Interviewer: The target is a PH domain-containing protein from Cyanobacteriota. Where does the binder, a nanobody, sit on it?

Designer: Across helices and loops where exposed aromatic and aliphatic side chains lie among charged ones. Every structure and outcome I describe is a computed prediction, unverified by measurement.

Interviewer: The target sequence is: MPTNEERYRKWVNHVRNRIAEEPRQKAWVIEKECWKLIDLAIDPICSDEKVKRMLTLILDDSDMQLLEELSPFDEGDISQASLLVRKVKTRLISDLQG

The starting nanobody, numbered sequentially rather than by an antibody scheme, is: QVQLQESGGGLVQAGGSLRLSCTYSGQSYTILITGWFRQAPGKERETVATISWDGSRIQYADAVKGRFTISRDNAKDTVYLEMNSLKPEDTAVYYCASLAIGSDGDLSLNWGQGTQVTVSS

Each step is compared with the parent, the best design so far. Give me a call on I33L: keep, cut, or indifferent?

Designer: Cut; predicted binding worsens. In CDR1, I33 rests against the target's D39, D43, P72 and F73. With leucine, the binder cannot be placed reliably, so the branching of this side chain may matter.

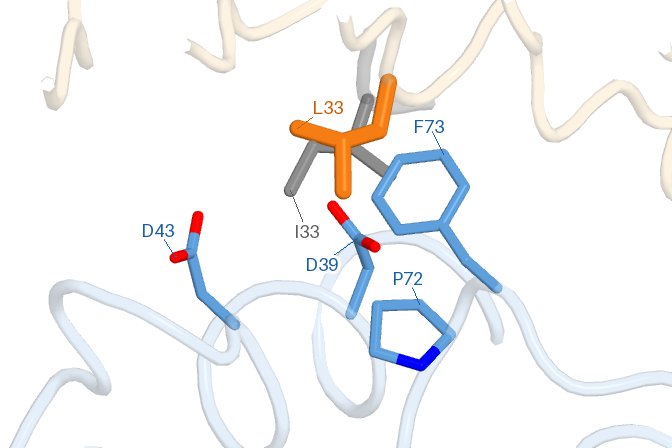
I33L, with the old side chain gray, the new one orange, and target residues D39, D43, P72 and F73 blue. The close-ups each come from a single predicted structure, whose polar contacts are dashed; the description keeps to bonds found in a majority of the models.

Interviewer: How does S103D change affinity for the target?

Designer: It is predicted to stay about the same, so the parent stands. Serine and aspartate at this CDR3 position both touch the target's W28, and the charge brings no evident benefit.

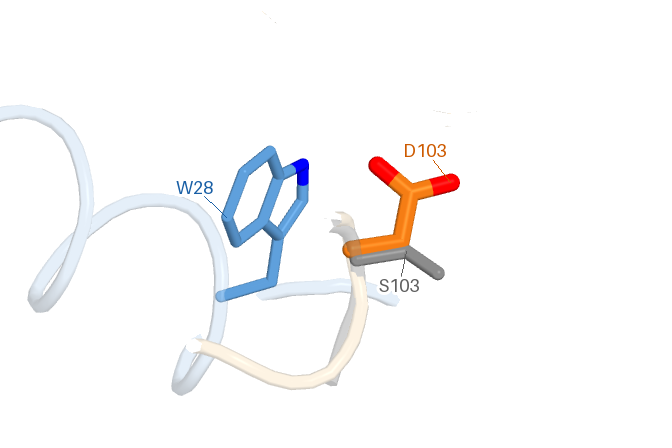
S103D beside target W28.

Interviewer: Does binding rise after L32S/G35K?

Designer: No, it is predicted to fall. In CDR1, L32 lies against target W35 and K36, while G35 only grazes target F73. The variant has no dependable placement. Lost hydrophobic contact or crowding by lysine could each be responsible.

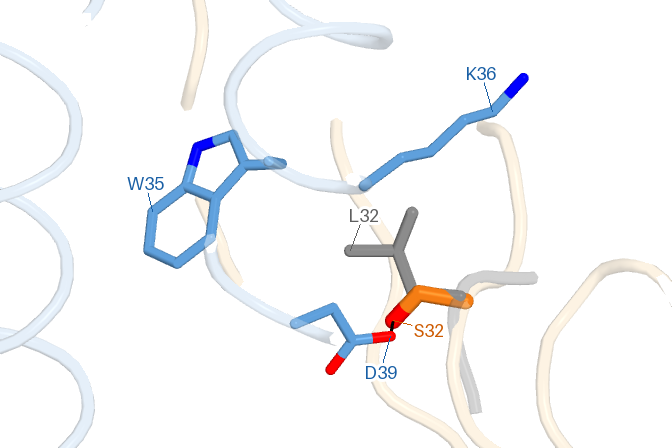
L32S near target W35, K36 and D39.

Interviewer: Would L109F help or hurt the interaction?

Designer: Hurt, by the prediction. L109 in CDR3 fits against target F73, D74, E75 and I78. A rigid ring may suit that space less well, though the resulting complex is too uncertain to show it.

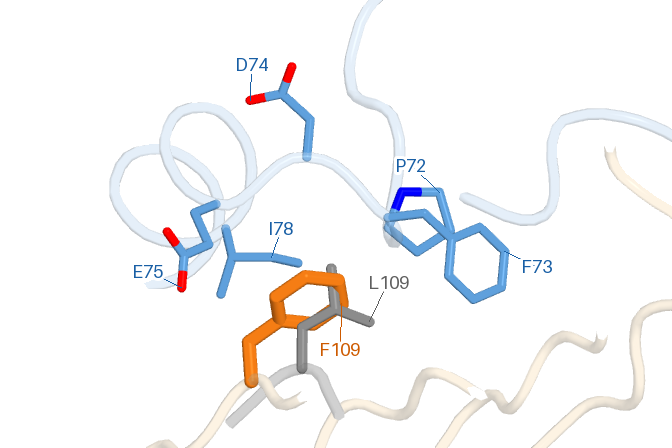
L109F with target P72, F73, D74, E75 and I78.

Interviewer: Is complex formation favoured or disfavoured by I33F?

Designer: Disfavoured, as modelled, and no clear arrangement emerges. Phenylalanine, like leucine, is hydrophobic, so hydrophobicity alone seems insufficient to replace isoleucine beside target P72 and F73 in this parent.

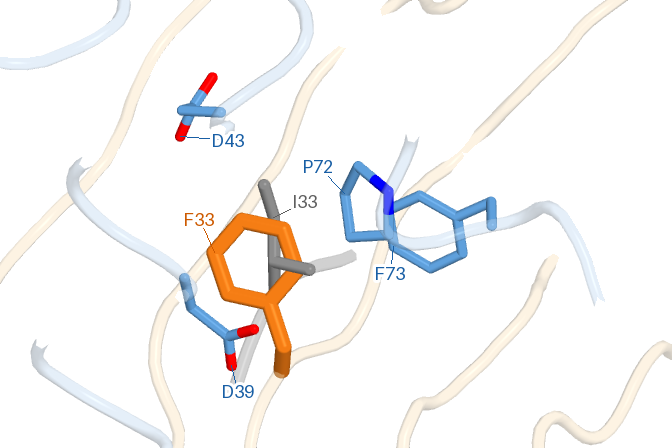
I33F among target D39, D43, P72 and F73.

Interviewer: Keep, cut, or indifferent on I101E?

Designer: Cut; computed binding weakens. I101 in CDR3 touches target W28, E31, K32 and W35. Glutamate's contacts are uncertain, but it would plausibly cover the tryptophans poorly and repel E31.

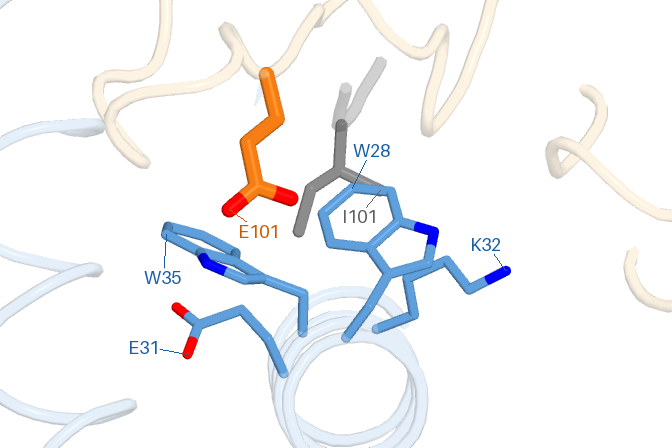
I101E with target W28, E31, K32 and W35.

Interviewer: What does L32Q/L107W do to affinity?

Designer: It lowers predicted affinity and leaves the binder's position unresolved. Both leucines touch target W35, and L107, in CDR3, also reaches target I78. Added polarity at 32 or bulk at 107 might be the cause; the pair cannot separate them.

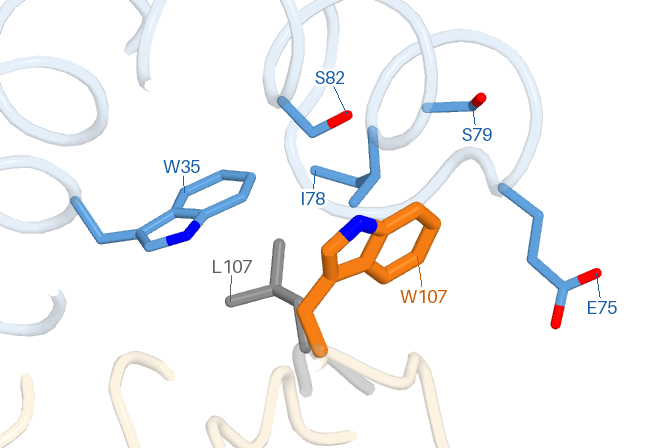
L107W near target W35, E75, I78, S79 and S82.

Interviewer: Determine whether binding rises after S28G.

Designer: No, predicted binding stays roughly flat, and the substitution is left behind. S28 in CDR1 has no lasting contact with the target, which fits that result, although the glycine variant's placement is uncertain.

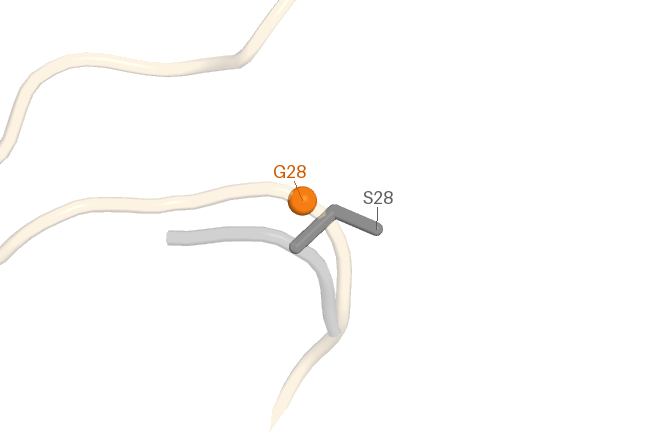
S28G, with no target residue close enough to draw.

Interviewer: Would I33L/L109N help or hurt?

Designer: It is expected to hurt. Both original side chains touch target F73, and the variant gives no trustworthy geometry. I33L was already unfavourable alone, so I cannot tell what the polar asparagine contributes.

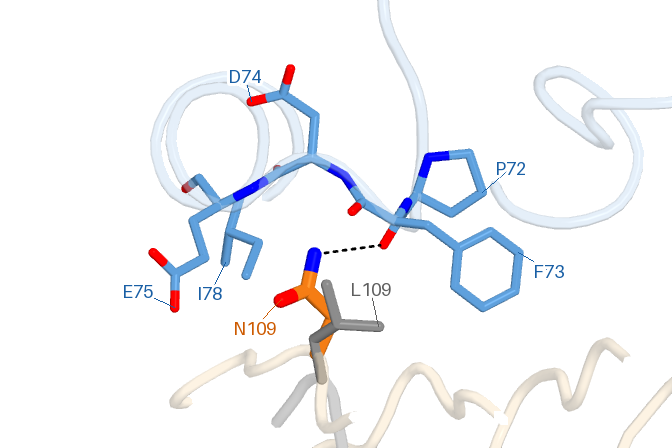
L109N beside target P72, F73, D74, E75 and I78.

Interviewer: Does L109R favour or disfavour the complex?

Designer: Disfavours it, in the model. Arginine might seem a natural partner for target D74 and E75, but no reliable arrangement supports that. Together with L109F, this suggests that leucine's compact fit against target F73 and I78 matters more than the nearby charge.

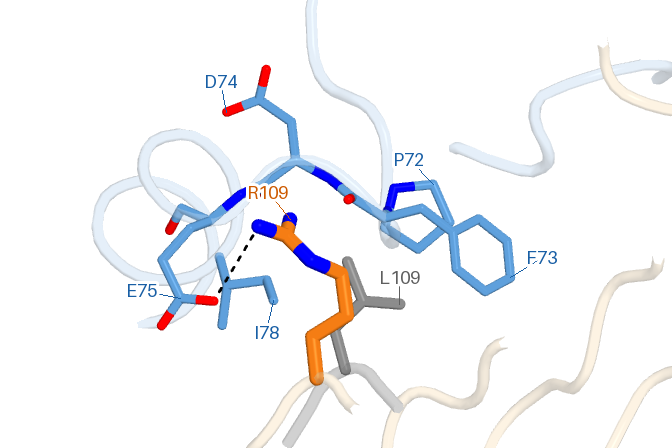
L109R beside target P72, F73, D74, E75 and I78.

Interviewer: Your call on L99T?

Designer: Keep; predicted binding improves, and this becomes the parent. L99 in CDR3 touches target P72 and I78, while threonine retains only P72. Elsewhere, binder T50 gains contact with target P44. Perhaps the smaller side chain lets the nanobody settle differently.

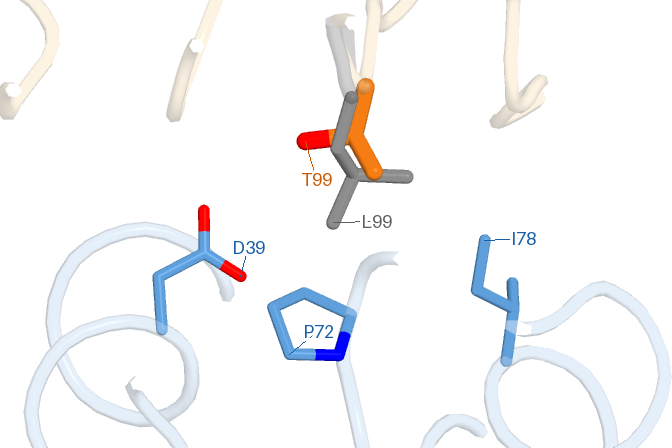
L99T with target D39, P72 and I78.

Interviewer: How does I101R change affinity?

Designer: Predicted affinity drops sharply. In this parent, I101 meets target W28, E31 and K32; with arginine, the binder has no settled position. Both charges have now fared badly here, which points to a need for nonpolar contact.

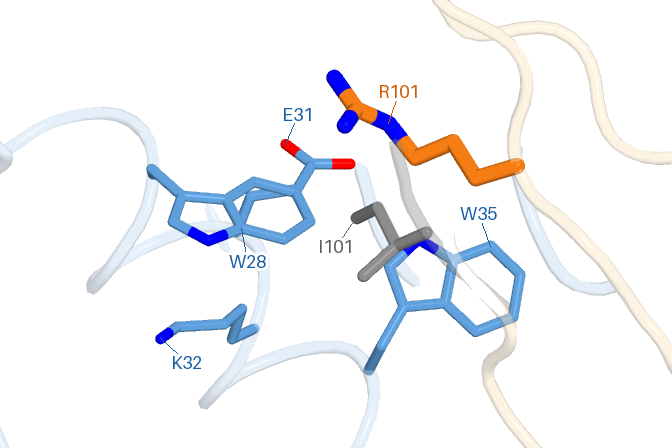
I101R with target W28, E31, K32 and W35.

Interviewer: Does binding rise after T99K?

Designer: No, computed binding falls, so threonine stays. Lysine keeps the contact with target P72, reaches I78 and forms a salt bridge with D39, but binder I33 loses its contact with that aspartate. The bridge may not repay the cost of fitting in a long, charged chain. Threonine's advantage over leucine also suggests limited room.

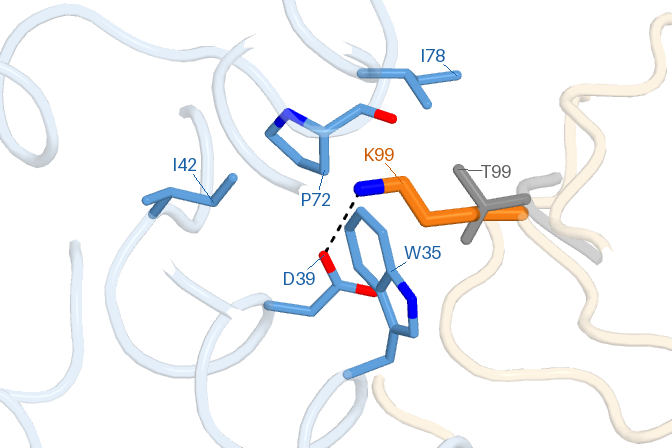
T99K among target W35, D39, I42, P72 and I78.

Interviewer: Would I33L/L107Y help or hurt?

Designer: Help, by a large predicted margin, making this the new parent. Y107 preserves leucine's contacts with target W35 and I78, and also touches and hydrogen-bonds to D39. L33 still meets target D39 and F73 but gives up P72. Binder T47 and W53 gain target P44 and L40 respectively, while binder L109 loses I78.

Tyrosine offers a ring for the hydrophobic patch and a hydroxyl for the aspartate, an attractive explanation given that I33L alone was unfavourable. But L107Y never appears alone, and T99 is now present, so the credit belongs to the pair.

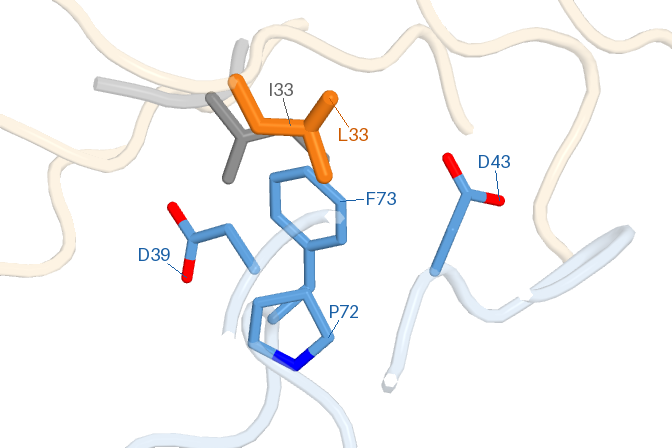
I33L with target D39, D43, P72 and F73.

Interviewer: Is complex formation favoured or disfavoured by I31P/S103R?

Designer: Neither, as predicted, so the parent is unchanged. Position 31 in CDR1 makes no persistent target contact either way. Where S103 now just brushes target W28, arginine lies against it and forms a salt bridge with target E22. Binder D54 also pairs with target K36. However, binder T50 loses target P44, and binder W53 loses target K36 and L40, so gains and losses may cancel.

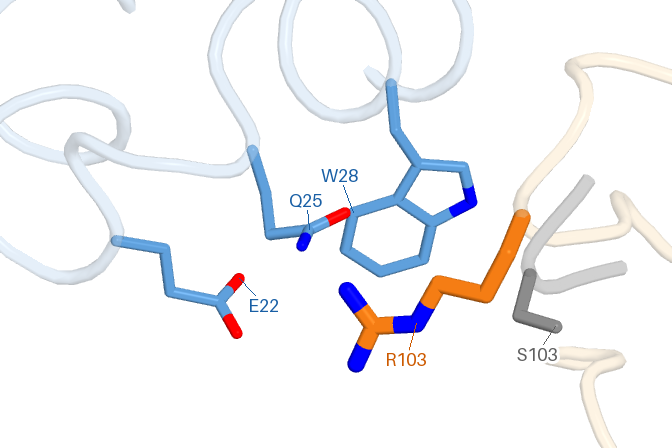
S103R near target E22, Q25 and W28.

Interviewer: Give me a call on W53S.

Designer: Cut; modelled binding worsens. W53 in CDR2 spans target K36 and L40, whereas serine holds no regular contact. The broad ring probably covers the leucine and the lysine's hydrocarbon stem, which serine is too short to reach.

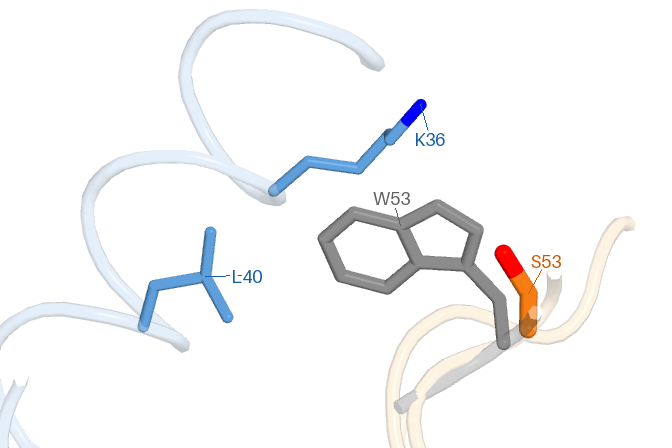
W53S beside target K36 and L40.

Interviewer: Which design comes out best overall?

Designer: The one carrying I33L/L99T/L107Y. It is predicted to bind far better than the start, with moderate confidence in its modelled interface.

Its sequence is: QVQLQESGGGLVQAGGSLRLSCTYSGQSYTILLTGWFRQAPGKERETVATISWDGSRIQYADAVKGRFTISRDNAKDTVYLEMNSLKPEDTAVYYCASTAIGSDGDYSLNWGQGTQVTVSS

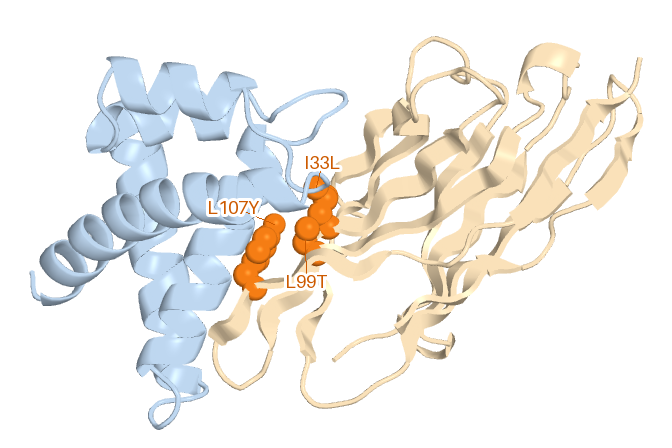
The final complex, with the target pale blue, the binder pale orange, and the side chains changed by I33L/L99T/L107Y as orange spheres.

Interviewer: What does this target want from a binder?

Designer: The predictions favour close nonpolar contact combined with neutral hydrogen-bond donors. Around target D39, that means a small threonine at binder position 99 and tyrosine at 107, both hydrogen-bonded to it in the final model. Leucine at 33 is supported only in their company.

They also favour isoleucine at 101 against target E31, K32 and W35, leucine at 109 beside target F73, and tryptophan at 53 over target K36 and L40. Binder L32 covers target W35 and K36, though its contribution is never isolated. Binder T50 hydrogen-bonds to target D43, and binder R57 to the backbone of target C46 and S47 while forming a salt bridge with D48; alternatives there are unexplored.

The predictions argue against charge at 101, lysine at 99, phenylalanine at 33, phenylalanine or arginine at 109, and shrinking 53 to serine. They give no reason to trade existing close contacts for a new salt bridge.